A binder for this helical site on the small ribosomal subunit protein bS20 from Chloroflexota has to cover exposed aromatic and aliphatic side chains while accommodating the lysines, arginines and glutamates around them. All structures and outcomes here are computed, and none has been measured.

Target sequence: MPNRKQGNKAARTAERKRLRNRLVRRSVKTLVTKAKSAVDAREESAYQKTKLAISSVDKAVSKGVIHRNKGARLKSLLMRNLGKGQGATG

Starting nanobody (VHH): QVQLQESGGGLVQPGGSLRLSCAASGDMSRVLFMGWYRQAPGHQRELVAVKAGRRSPRYTESVKGRFTISRDNARKMVYLQMNSLKPEDTAVYYCNAFYYWRRGGDITTHEYWGQGTQVTVSS

The predicted pose of the binder on its target:
Amino acid sequence: MPNRKQGNKAARTAERKRLRNRLVRRSVKTLVTKAKSAVDAREESAYQKTKLAISSVDKAVSKGVIHRNKGARLKSLLMRNLGKGQGATG
Amino acid sequence: QVQLQESGGGLVQPGGSLRLSCAASGDMSRVLFMGWYRQAPGHQRELVAVKAGRRSPRYTESVKGRFTISRDNARKMVYLQMNSLKPEDTAVYYCNAFYYWRRGGDITTHEYWGQGTQVTVSS
């Protein structure tokens, strides 16, 4: 049975990439959630947290972890949320 | 390609007032939020005040009740009225704007900074 050293290296590389991608996706989710929570609570930090969340989405798209269409939808949601939460009428 | 230019800084005694102005060259309808930061020598730049559209402004705790941010979209201006000034307010004040554009179903954003205006509060 051939021992495919390139196959073993490729498997280790794929595992590291999978783990990195999962960490990046988790980080994006955390930042998006924190921004939404800050907006809903009308915190002064809501603007900074929204900026951080948008930046994390852009970085994830650049890394190929998130498709650009999903990134655009997440950014649209963040901006819509900021408009509703900070200036709520009534 | 937006340019921000601050003015109105200067030397003032404790308890005095100043009004900072920031002229923006870009379309104010594209501003997600806009505000003021400050930086004293040897310190990190810190948020002072921020305003987004029709929403109530937000302020860092040390300036609440003394500073007021406002916008004039028609004149493309952002202002910071600073009352009851203290020596610890001494810093370079920077105008900041976070812009967005919607293009082909995508959203791009960019953060712009002015050059700064010096505020010095000294007896």

Numbering is sequential along each chain, not by an antibody scheme. Mutations are always in the binder, and the starting nanobody is the first running best.

## Candidate 1

V50→T + Y100→L ranks far lower than the start. Originally, V50 in CDR2 rests against target Y47, and Y100 in CDR3 against target M79. Both hydrophobic contacts may suffer, but the mutant has no reliable docking geometry to inspect.

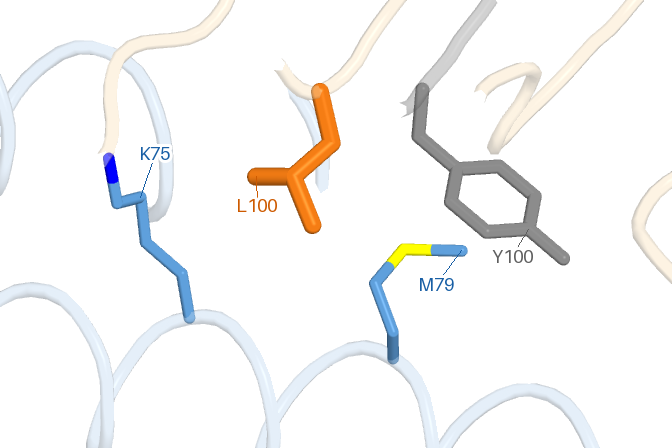
Y100→L near target K75 and M79, with the old side chain gray, the new one orange and target residues blue. Dashes in these pictures mark polar contacts in a single prediction; some don't hold up in repeat predictions, and the text doesn't count them.

## Candidate 2

With R102→S + E111→K, predicted affinity decreases sharply. In CDR3, R102 only grazes target S76 and M79, whereas E111 forms a salt bridge with target K51. The mutant's placement is uncertain, though a lysine facing K51 would plausibly be repelled.

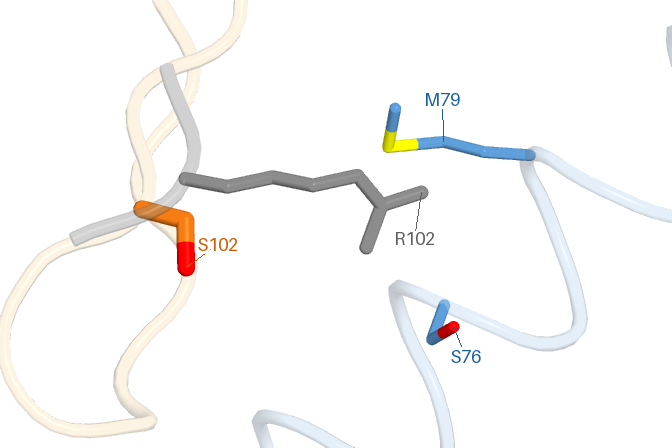
R102→S overlaid on the earlier pose, beside target S76 and M79.

## Candidate 3

F33→Q + R58→S is predicted to be strongly deleterious. F33 in CDR1 lies against target Y47, K51 and L82. R58 in CDR2 touches Y47 and hydrogen-bonds to target Q86 and the R42 backbone. The polar replacements probably surrender packing, although no dependable complex emerges.

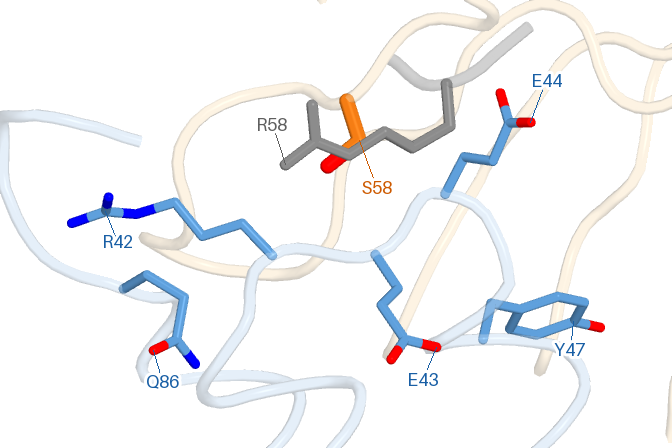
R58→S among target R42, E43, E44, Y47 and Q86.

## Candidate 4

R55→Q + Y59→R, both in CDR2, ranks much lower. R55 hydrogen-bonds to the backbone of target G83, while Y59 only skims target E44. Glutamine may lack arginine's reach, but the mutant cannot be placed reliably enough to tell.

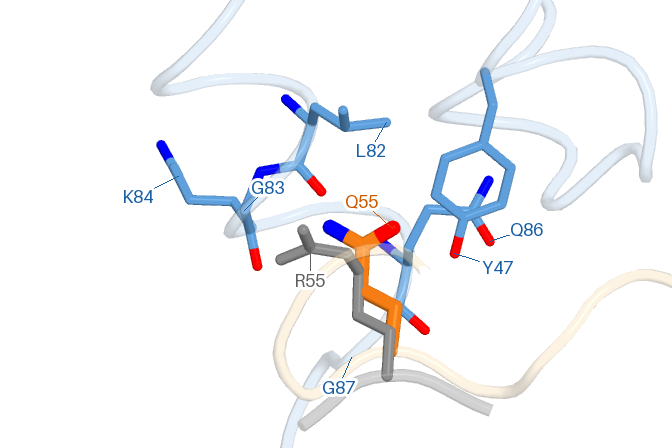
R55→Q overlaid on the earlier pose, near target L82, G83, K84 and G87.

## Candidate 5

The modelled interface deteriorates severely with I107→M + T109→N. In CDR3, I107 fits against target K75, S76 and M79, and T109 brushes target I54 and D58. Losing isoleucine's branched shape could matter, but the mutant's binding mode is unresolved.

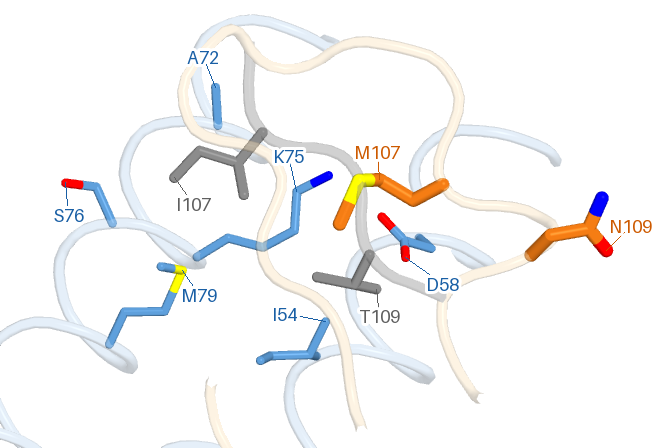
I107→M + T109→N overlaid on the earlier pose, with target I54, D58, K75, S76 and M79.

## Candidate 6

L32→V + R54→S increases predicted affinity and becomes the running best. The smaller V32 in CDR1 keeps target M79 but releases L82. In CDR2, S54 hydrogen-bonds to the backbone of target K84, where arginine hardly reached G87. The pose also shifts, so the gain may reflect a reseating of the binder.

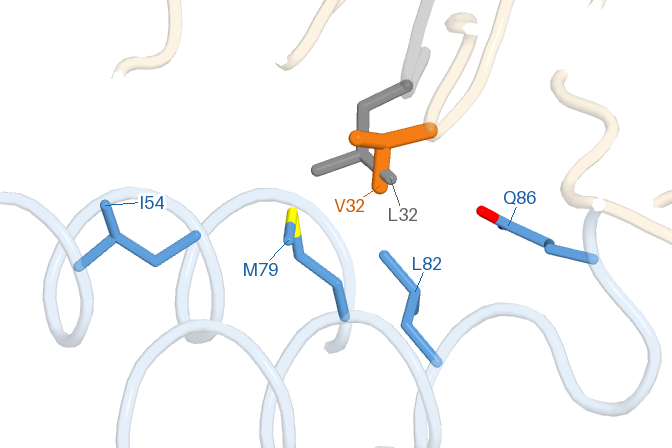
L32→V with target I54, M79, L82 and Q86.

## Candidate 7

G53→D + Y100→R ranks far below the new running best. G53 in CDR2 lightly touches target G83 and Q86, but aspartate finds no lasting partner. R100 still meets target M79, while binder I107 loses its contact there. Charged side chains may sit poorly in these surroundings.

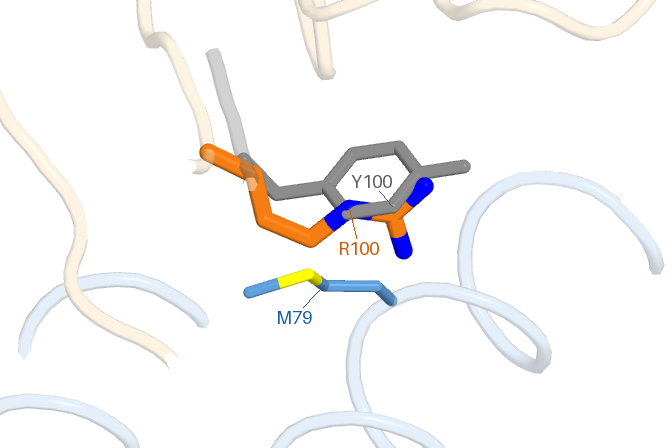
Y100→R beside target M79.

## Candidate 8

Predicted affinity decreases greatly for V31→Y + R102→S. V31 in CDR1 has no persistent target contact, and R102 merely brushes target S76. These sparse contacts do not explain the loss, and the mutant's position is uncertain.

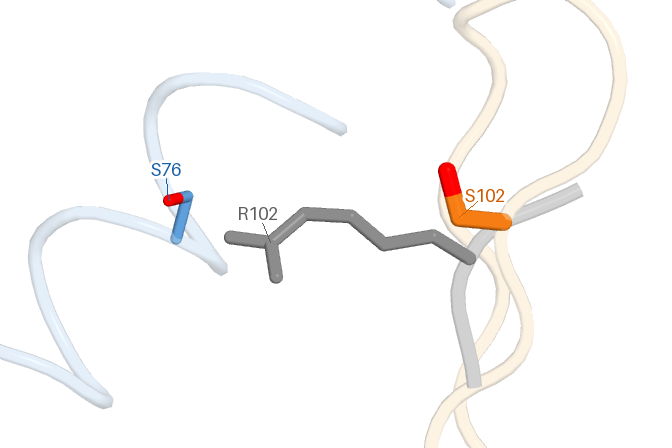
R102→S beside target S76.

## Candidate 9

V31→Y + V50→M is predicted to be highly deleterious. No trustworthy pose results. Methionine might crowd target Y47, which V50 touches, but V31→Y is shared with the previous candidate and could equally be responsible.

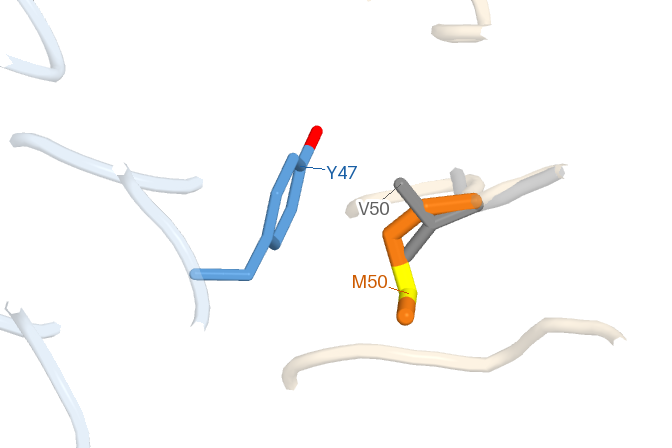
V50→M overlaid on the earlier pose, beside target Y47.

## Candidate 10

The modelled interface improves with R58→M + F98→L, and both are carried forward. M58 gives up the hydrogen bond to the target R42 backbone, still lies against R42 and Y47, and adds E43 and E44. An uncharged, flexible chain may be a better neighbour for R42. In CDR3, L98 only grazes target K51 and I54, which phenylalanine contacted closely.

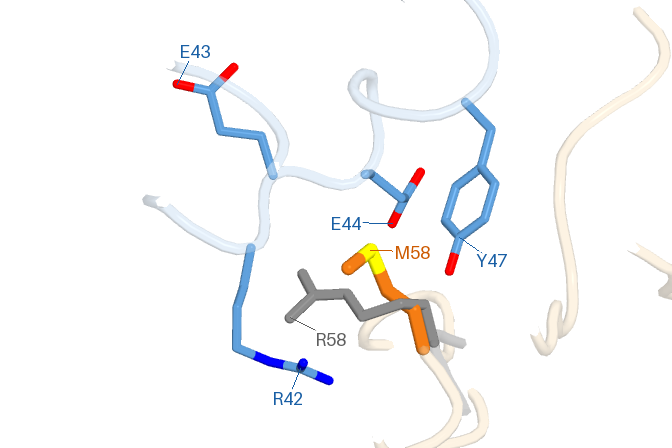
R58→M with target R42, E43, E44 and Y47.

## Candidate 11

D106→W + I107→E ranks far lower. In CDR3, W106 trades a salt bridge with target K75 for contact with R68. E107 keeps its backbone hydrogen bond to K75 but leaves target S76 and M79 for A72. Binder S54 also loses a backbone hydrogen bond to target G83. The lost charge pair and hydrophobic cover probably contribute.

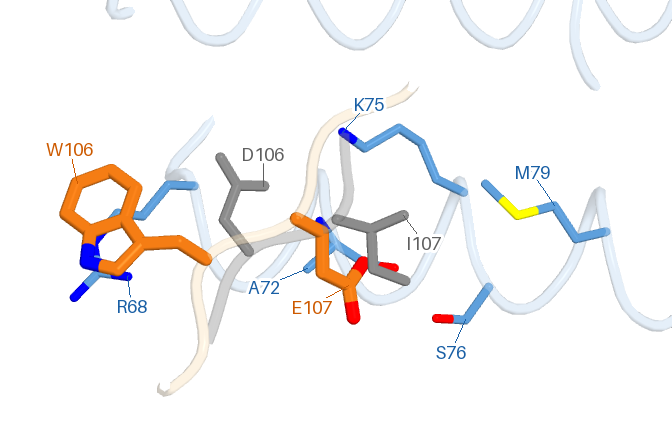
D106→W + I107→E with target R68, A72, K75, S76 and M79.

## Candidate 12

For F33→I + M58→L, predicted affinity decreases steeply. I33 retains phenylalanine's partners and adds target T50, while L58 loses target E43 and E44. Binder Y37 and N96 gain hydrogen bonds to target K51, and binder R55 is no longer close to the like-charged target R42. These mostly favorable-looking changes leave the drop unexplained.

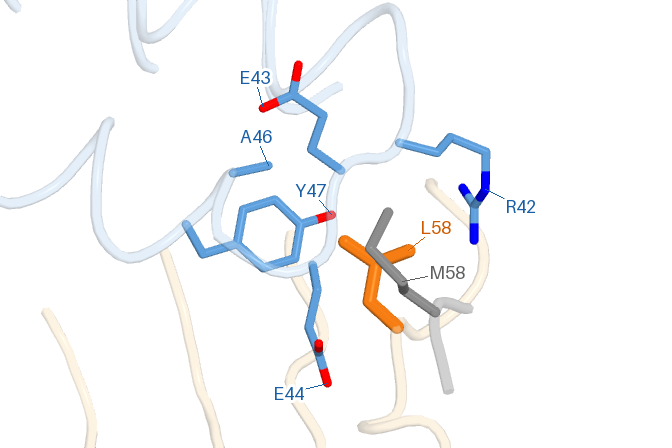
M58→L with target R42, E43, E44, A46 and Y47.

## Candidate 13

F33→A + T108→I is predicted to be beneficial, and the pair joins the running best. A33 keeps only target Y47, while the binder's framework Y37 now touches Y47 and hydrogen-bonds to target K51. Binder M58 exchanges target E43 and E44 for A46, and binder A52 leaves Y47. Removing the ring may let the framework approach. Position 108 in CDR3 makes no stable contact before or after, but an indirect contribution remains possible.

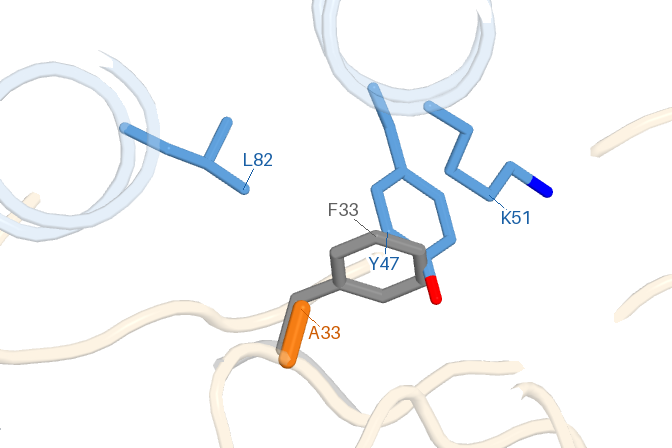
F33→A with target Y47, K51 and L82.

## Candidate 14

V31→I + V50→T ranks lower. I31 loses a faint contact with target Q86, T50 still meets target Y47, and binder S54 gains a hydrogen bond to the target K84 backbone. Threonine's hydroxyl may suit the aromatic ring less than valine's methyl, consistent with candidate 1, though neither pair isolates it.

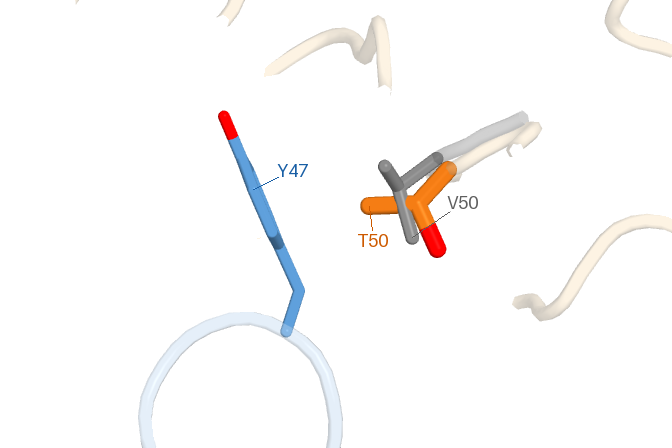
V50→T beside target Y47.

## Candidate 15

With Y100→V + T109→N, the modelled interface deteriorates greatly. V100 still touches target M79. Position 109 leaves target I54 to contact M79 and hydrogen-bond to K75, and binder D106 loses its salt bridge to that lysine. Asparagine may compete for K75, at a cost not offset by binder R55 separating from target R42.

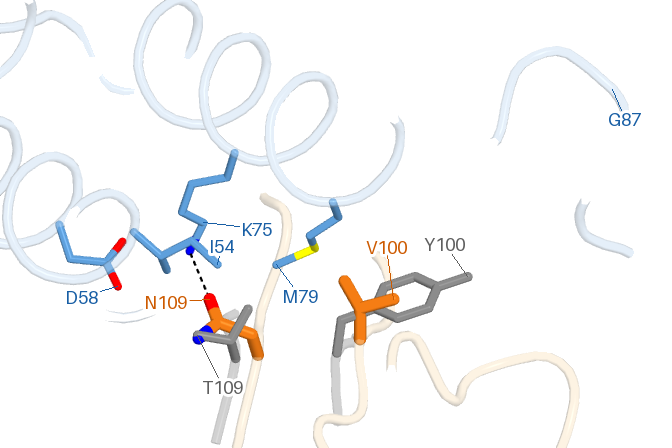
Y100→V + T109→N with target I54, D58, K75 and M79.

## Candidate 16

A52→I + E111→F sharply decreases predicted affinity. A52 in CDR2 sits against target L82, where isoleucine may not fit, and phenylalanine cannot replace the salt bridge to target K51. Without a credible mutant pose, both explanations are tentative.

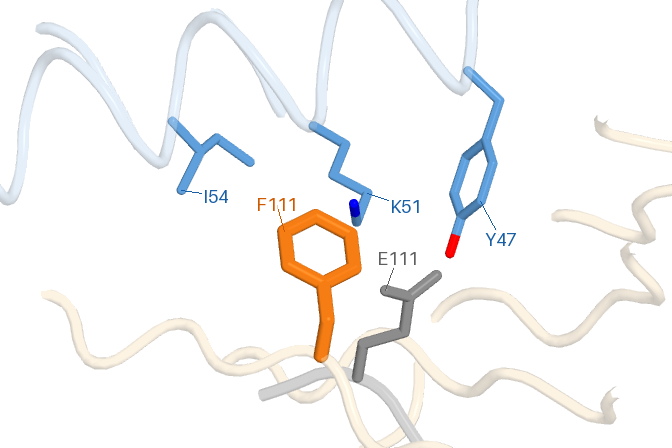
E111→F with target Y47, K51 and I54.

## Candidate 17

A52→V + E111→S also ranks far lower, with no well-defined complex. Every tested replacement of E111 removes the charge facing target K51 and accompanies a large loss. Added bulk beside target L82 could contribute here too.

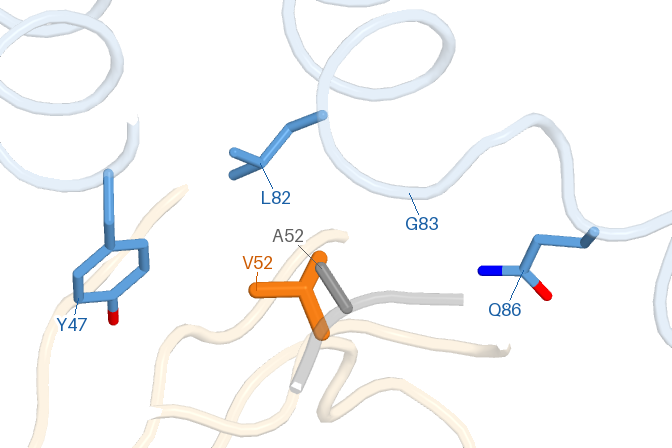
A52→V with target Y47, L82, G83 and Q86.

## The resulting design

Candidate 13 is the overall best and ranks far higher than the start. It carries L32→V + F33→A + R54→S + R58→M + F98→L + T108→I.

Final sequence: QVQLQESGGGLVQPGGSLRLSCAASGDMSRVVAMGWYRQAPGHQRELVAVKAGSRSPMYTESVKGRFTISRDNARKMVYLQMNSLKPEDTAVYYCNALYYWRRGGDIITHEYWGQGTQVTVSS

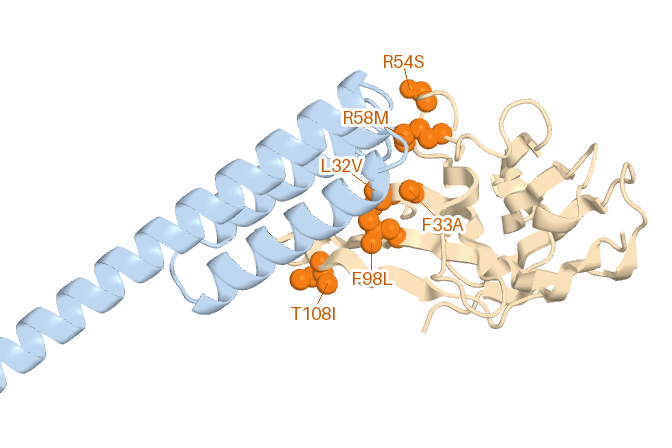
The final complex, with the target pale blue, the binder pale orange and side chains that differ from the start as orange spheres.

## What the predictions favor

The predictions favor nonpolar cover for the target's exposed hydrophobic residues. Binder A33, Y37, V50 and L98 surround target Y47, binder V32, Y100 and I107 cover target M79, and a small A52 meets target L82. Acidic side chains at binder positions 106 and 111 pair with target K75 and K51, respectively. In CDR2, S54 and R55 hydrogen-bond to the target backbone from N81 to G83, and a flexible, neutral M58 lies against target R42 and A46.

Designs rank lower when they remove those acids, put charge at binder 100 or 107, enlarge 31 or 52, or replace V50 or T109. Smaller side chains at 32, 33, 54 and 98 accompany the gains, although at 33 only alanine does so, and glutamine and isoleucine appear in much poorer candidates. Because all mutations come in pairs, these preferences for individual positions remain inferences.